The target is tRNA (cytidine(34)-2'-O)-methyltransferase.

Target sequence: MFNVVLVEPEIPPNTGNVIRLCANTGARLHLIEPLGFPLDDAKLRRAGLDYHEYAQMNVHADWAAFVAKETPDPARMFAFTTRGSGRFHEHAFQTGDWFVFGAETRGLPDAVLDQFPNEQRVRLPMRPGNRSLNLSNTVAVVVFEAWRQTGFDGGA

Starting binder: SPKEEKDLTPRERKLDKELFALQKAAMREILENVKKGNYEQAERGFKAVGYYFKKSSRKVQKEVKKLLKKLNKKVKKLQ

Backbone model:
């Protein structure tokens, strides 16, 4: 199982897609407030999510609350940013790793990103002149690559 | 060696404030986990404080040391 962390996500359809992705892959989902949208059952069900899919997600008031509650191993946390020095497929991922993603337009807050050593800041390779993928696509690529590295353990 | 507060850039000062906030939050969670008998989780909390302590300014380290002394007294009383 991997851990997906969305810091201050802004766009409801992206978060909805990530919720479904995590439900389908067994990844644990963490949302760090503030969110750019309200979380309520009616809106999530109207977006086509089952209660079972979003009931398992964890919502934290801020980054400090997340770290305090979940105590992620700092050596197994990876920040995904277009400014990362390493390419994601060049990292060896393992079960229990933490994949941290920033807001769609703002990225990760500086005070969060600055906590990650350079070797734990990773990017997806892109063609020259292209900047970034949609957040939910980025999360999907990362989760499936990490899952591939573990032989798709727990998958059918 | 930890930096003095006067030598921090504005960006480093913002990081230092965040490091202090998360260590304080972690110490509160440690106490709650000890009260509940979740000793493995409490131990991970202490490790987290230690990790972020080393990244903190001298001023934050001094404050965290004071809070850790208070926390350790409370934990001892709960055994």

Every structure and effect on binding here comes from a computational prediction, not a measurement.

Trial 1, R11M, gives a large predicted regression from the running best, which for now is the starting binder. R11, in the binder's helix 1, rests against target D110 and forms salt bridges with D110 and D114. With methionine, the binder cannot be placed reliably on the target, probably because a neutral side chain has no charge to offer this acidic patch.

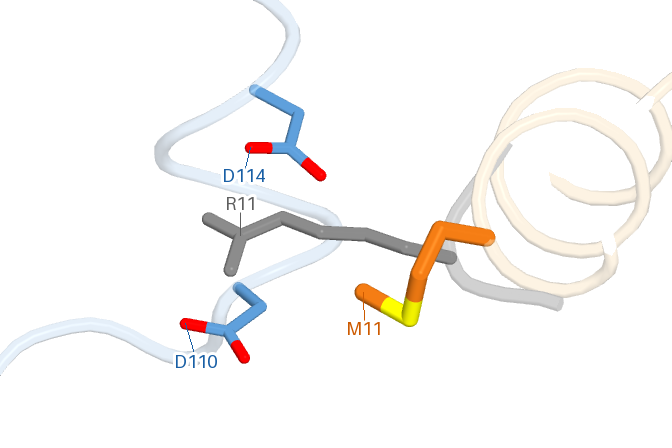
R11M beside target D110 and D114, with the old side chain in gray, the new one in orange and target residues in blue. In every panel, a dashed line is a polar contact in that particular model; the text counts only contacts that most of the models share.

Carrying G45D, the complex in trial 2 is predicted to be far less stable. G45, in the binder's helix 2, only grazes target T71, and the variant has no dependable binding pose. There may be too little room here for a charged side chain.

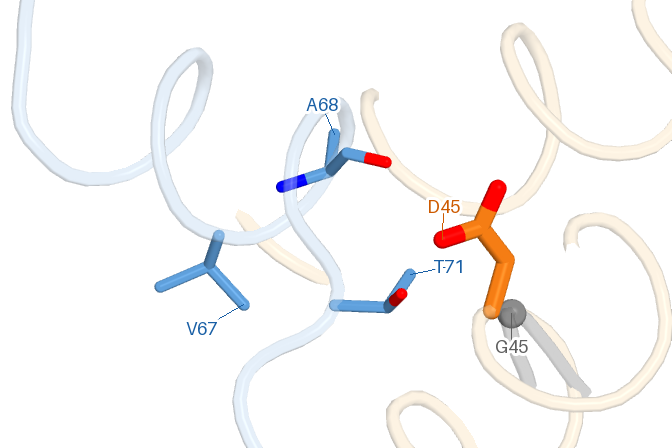
G45D laid onto the earlier design's pose, with target V67, A68 and T71.

Compared with the running best, the binder carrying Q41M in trial 3 shows a large loss of predicted affinity. Q41, in helix 2, hydrogen-bonds to target T71 and the backbone of target K69. Methionine lacks the polar amide and merely brushes those residues. Binder R44 gains hydrogen bonds to target T71 and the E70 backbone, apparently without making up the difference.

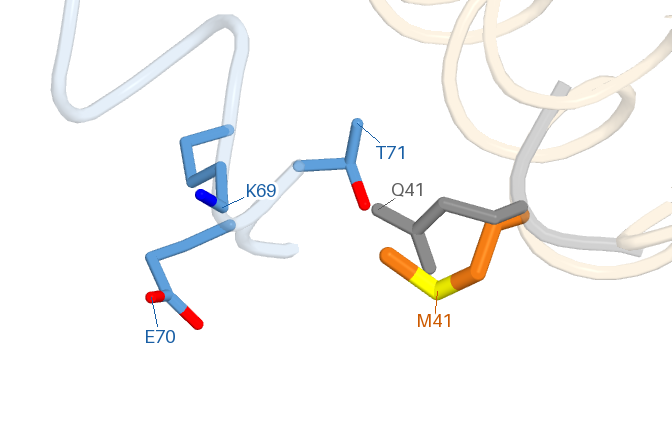
Q41M with target K69, E70 and T71.

With A25V in trial 4, predicted affinity falls sharply. A25, in helix 1, sits against target A64, and the valine variant finds no convincing pose. Alanines let helices approach closely, so a branched side chain plausibly holds them too far apart.

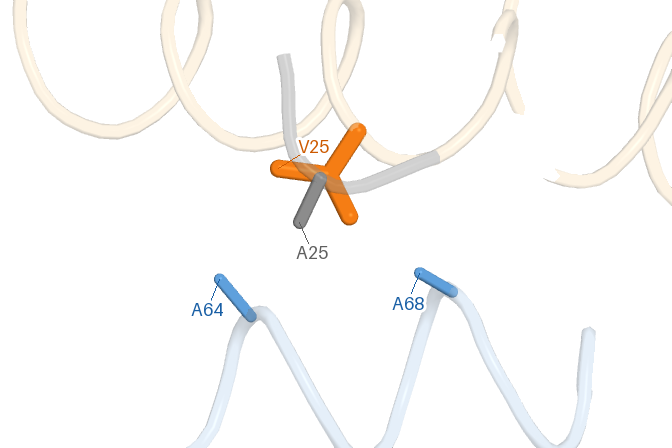
A25V with target A64 and A68.

In trial 5, A26L boosts predicted binding. Alanine at this helix 1 position contacts target A68, while leucine keeps that contact and also reaches target V67. Covering more nonpolar surface is a likely source of the gain. A26L is carried forward in the running best.

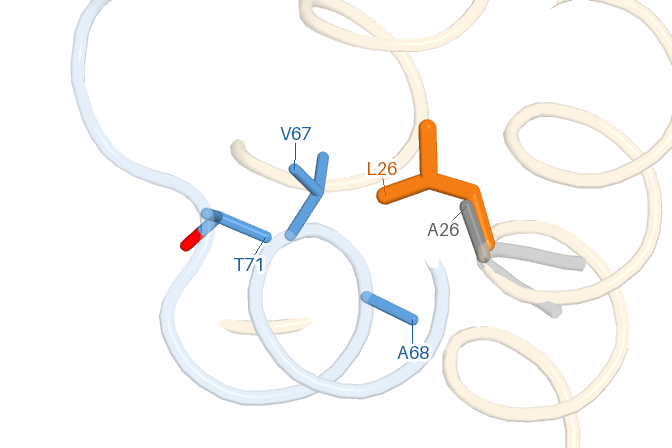
A26L with target V67, A68 and T71.

Trial 6, K14M, brings essentially no predicted change from the running best. Lysine and methionine both just skim target A111 from helix 1, which suggests that this position contributes little to the interface. K14 stays.

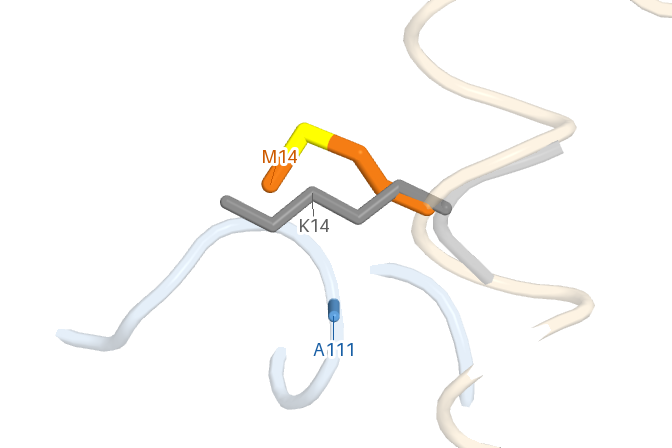
K14M with target A111.

Carrying Y51W, the modelled complex in trial 7 appears less stable than the running best. Y51, in helix 2, lies against target P74. Tryptophan keeps that contact and adds target P117, and binder A48 and Y52 also meet P74. However, binder A25 loses target A64, so the larger ring may improve local packing at the expense of the fit along helix 1.

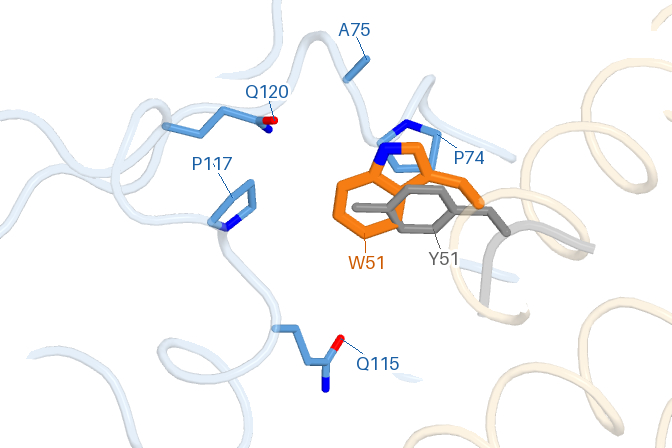
Y51W with target P74, A75, Q115, P117 and Q120.

Next to the running best, the binder carrying Q41K in trial 8 shows about the same predicted affinity. Lysine gives up the hydrogen bonds to target T71 and the K69 backbone and makes no lasting contact of its own, so those bonds look dispensable here. Methionine may have suffered from being nonpolar at an exposed site, although it was tried before L26 was present. Q41 is retained.

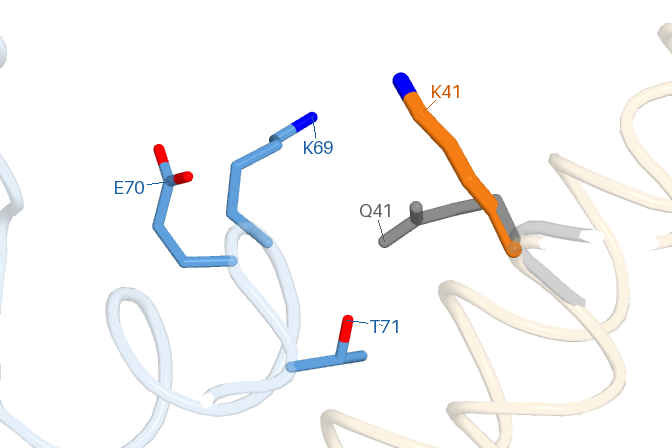
Q41K with target K69, E70 and T71.

With R11K in trial 9, computed affinity falls. Arginine forms salt bridges with target D110 and D114, despite lying near the positive charge of target R83. Lysine still touches D110 but pairs its charge only with D114. Its small amino group probably cannot span the aspartates as arginine's broad guanidinium group does.

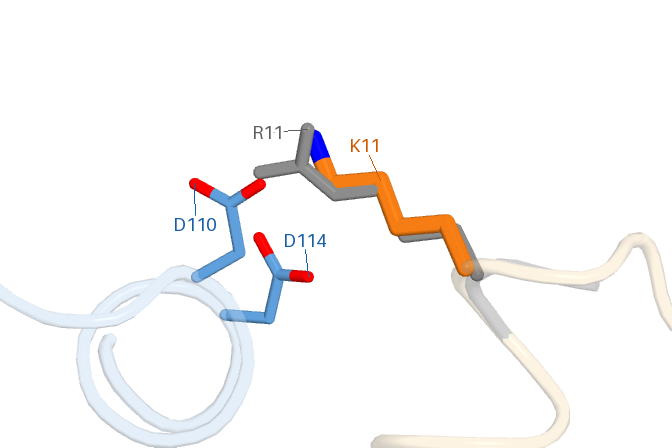
R11K with target D110 and D114.

In trial 10, L15K greatly reduces predicted binding. L15, in helix 1, lies against target D114 and Q115. Lysine stays on D114 and hydrogen-bonds to its backbone, but neither it nor binder L19 keeps the packing against Q115. Although an acidic neighbour makes lysine look attractive, no salt bridge forms, and leucine's nonpolar shape seems to matter more.

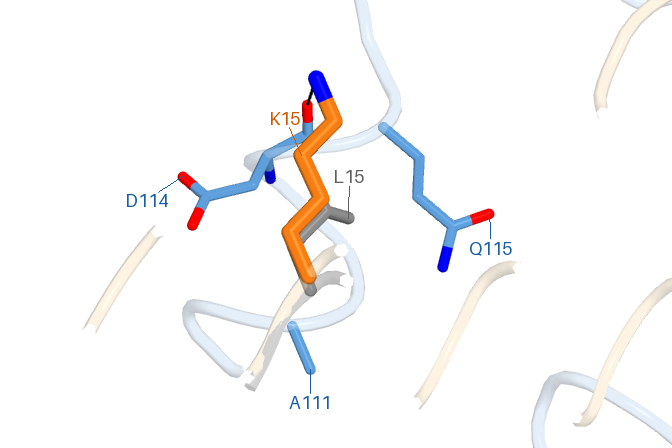
L15K with target A111, D114 and Q115.

Trial 11, E29I, is a major predicted step down from the running best. E29, in helix 1, contacts target A68 and K69 and forms a salt bridge with the latter. Isoleucine keeps only A68. Binder A48 gains target P74, but binder A25, L26 and Y52 lose target A64, A68 and V67, respectively. Trading the charge pair for a branched hydrophobic group appears to unsettle the neighbouring packing too.

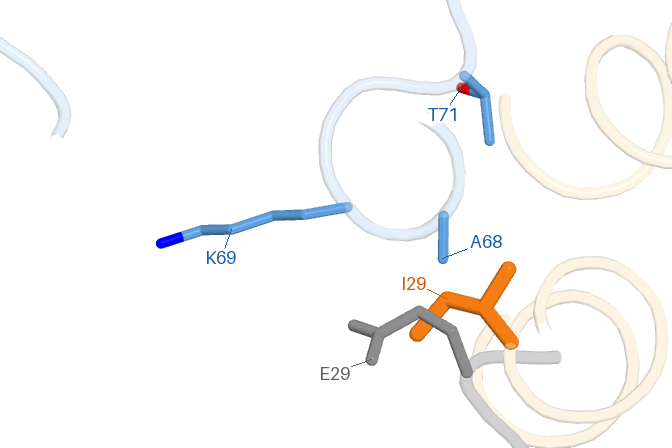
E29I with target A68, K69 and T71.

Carrying L26P, the complex in trial 12 is expected to be much less stable. Proline holds on to target A68 but misses V67. The salt bridge from binder E29 to target K69 disappears, and binder L22 replaces L19 against target Q115. Proline cannot donate a backbone hydrogen bond, so distortion of helix 1 could explain these scattered changes.

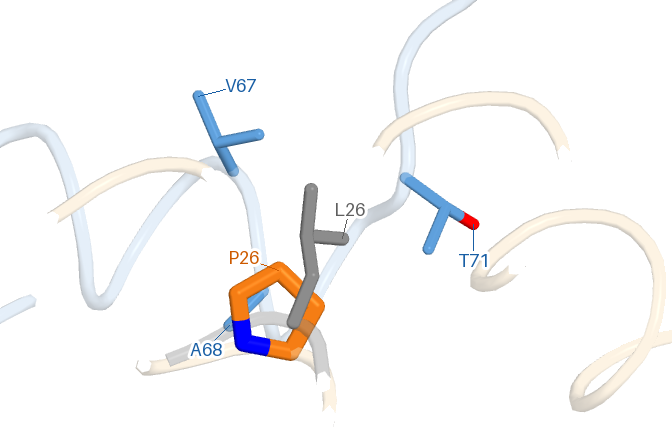
L26P with target V67, A68 and T71.

Compared with the running best, the binder carrying L19Y in trial 13 shows no real change in predicted affinity. Both side chains rest on target Q115 from helix 1, and the aromatic ring seems to do the same job as leucine. The mutation is not kept.

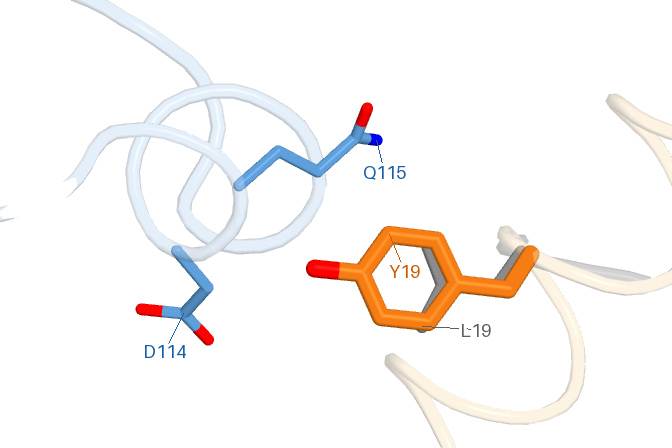
L19Y with target D114 and Q115.

With Y51I in trial 14, modelled affinity drops steeply. Isoleucine still meets target P74, binder Y52 joins it there, and binder K55 gains a hydrogen bond to the backbone of target Q115. These contacts do not explain the loss, though aromatic rings generally stack well against proline, which isoleucine cannot mimic.

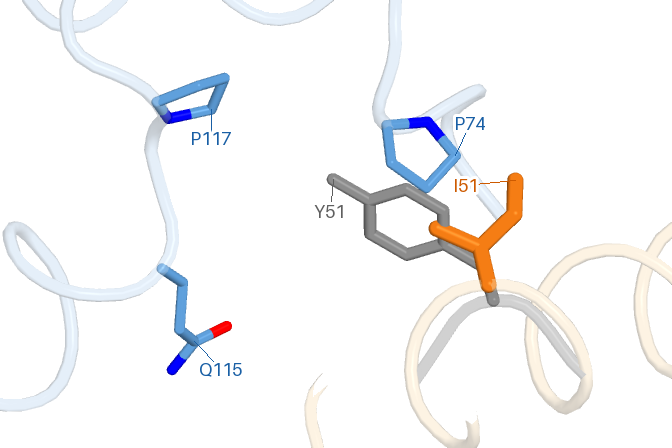
Y51I with target P74, Q115 and P117.

In trial 15, L19R strongly reduces predicted binding. Where leucine sits against target Q115, arginine makes only glancing contact with D114 and Q115. Binder R11 is no longer near target R83, but binder A25 and Y52 lose their packing against target A64 and V67. Since tyrosine is tolerated, charge or flexibility is a likelier problem than size.

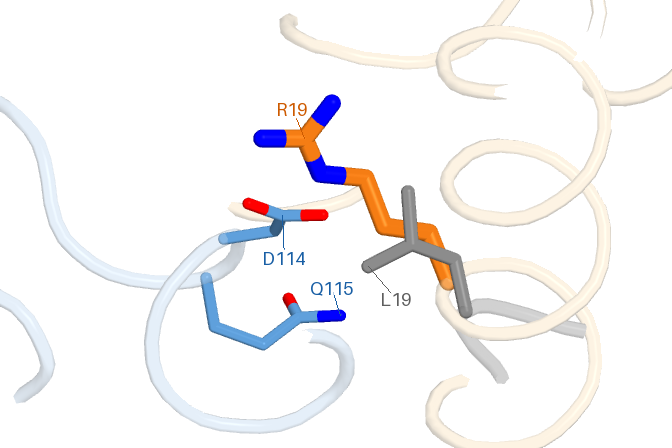
L19R with target D114 and Q115.

Trial 16, Y51V, is a predicted regression from the running best. Valine keeps the contact with target P74, and binder K55 again bonds to the backbone of target Q115. As with isoleucine, losing the flat ring may be the cost, but the contacts leave it unclear why valine does less harm.

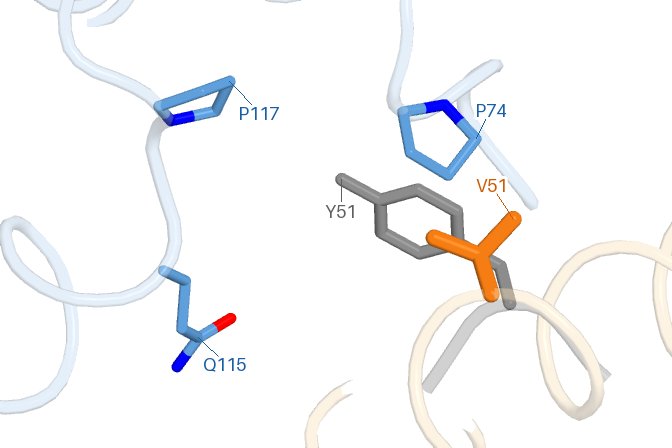
Y51V with target P74, Q115 and P117.

Carrying L22I, the modelled complex in trial 17 appears more stable than the running best. Both isomers nestle against target W63, A64 and V67 from helix 1, and binder L26 actually loses V67. The contacts alone do not account for the gain, though branching closer to the backbone may fit this nonpolar patch better. L22I joins A26L in the running best.

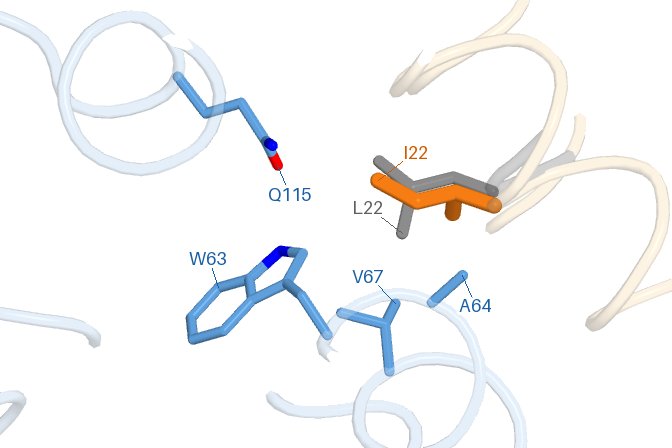
L22I with target W63, A64, V67 and Q115.

Against that running best, the binder carrying L26Y in trial 18 shows a large loss of predicted affinity. Leucine rests on target A68, whereas the tyrosine variant has no reliable placement on the target. The long, rigid ring is probably more than this site can accommodate.

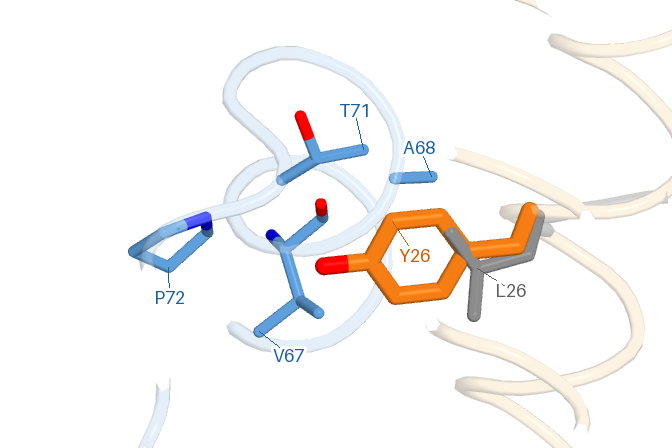
L26Y laid onto the earlier design's pose, with target V67, A68, T71 and P72.

The best design overall carries L22I and A26L, and is predicted to bind far better than the starting binder.

Final binder: SPKEEKDLTPRERKLDKELFAIQKALMREILENVKKGNYEQAERGFKAVGYYFKKSSRKVQKEVKKLLKKLNKKVKKLQ

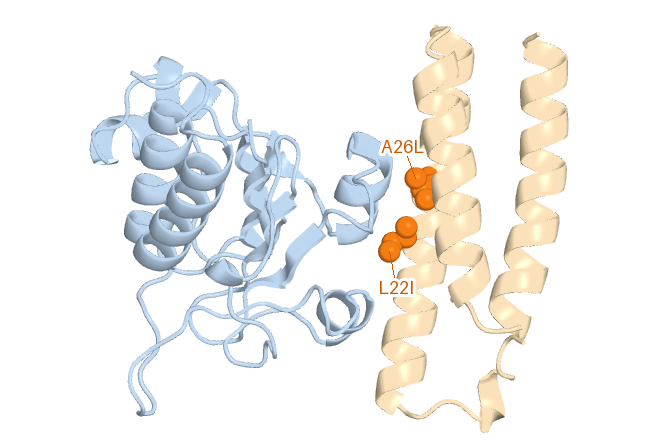
The whole final complex, with the target in pale blue, the binder in pale orange and the side chains changed by L22I and A26L as orange spheres.

For this target, the predictions favor closely fitted nonpolar side chains against the helix bearing target W63, A64, V67 and A68. On the binder, that means isoleucine at 22, a small alanine at 25 and leucine at 26, with Y52 also meeting target V67 and glutamate at 29 near target A68 and K69.

At the target helix running through D110 to Q115, they favor binder R11 to bridge the aspartates, leucine at 15, and leucine or tyrosine at 19. Target P74, in a loop, is best served by tyrosine at binder position 51. Binder position 41 accepts polar glutamine or lysine, and 14 takes lysine or methionine equally well.

In the binder, the predictions argue against replacing R11, E29 or Y51, putting positive charge at 15 or 19, adding bulk at 25, or using proline or tyrosine at 26, methionine at 41 or aspartate at 45. Extra contacts are no guarantee of stronger predicted binding, particularly when packing elsewhere is lost.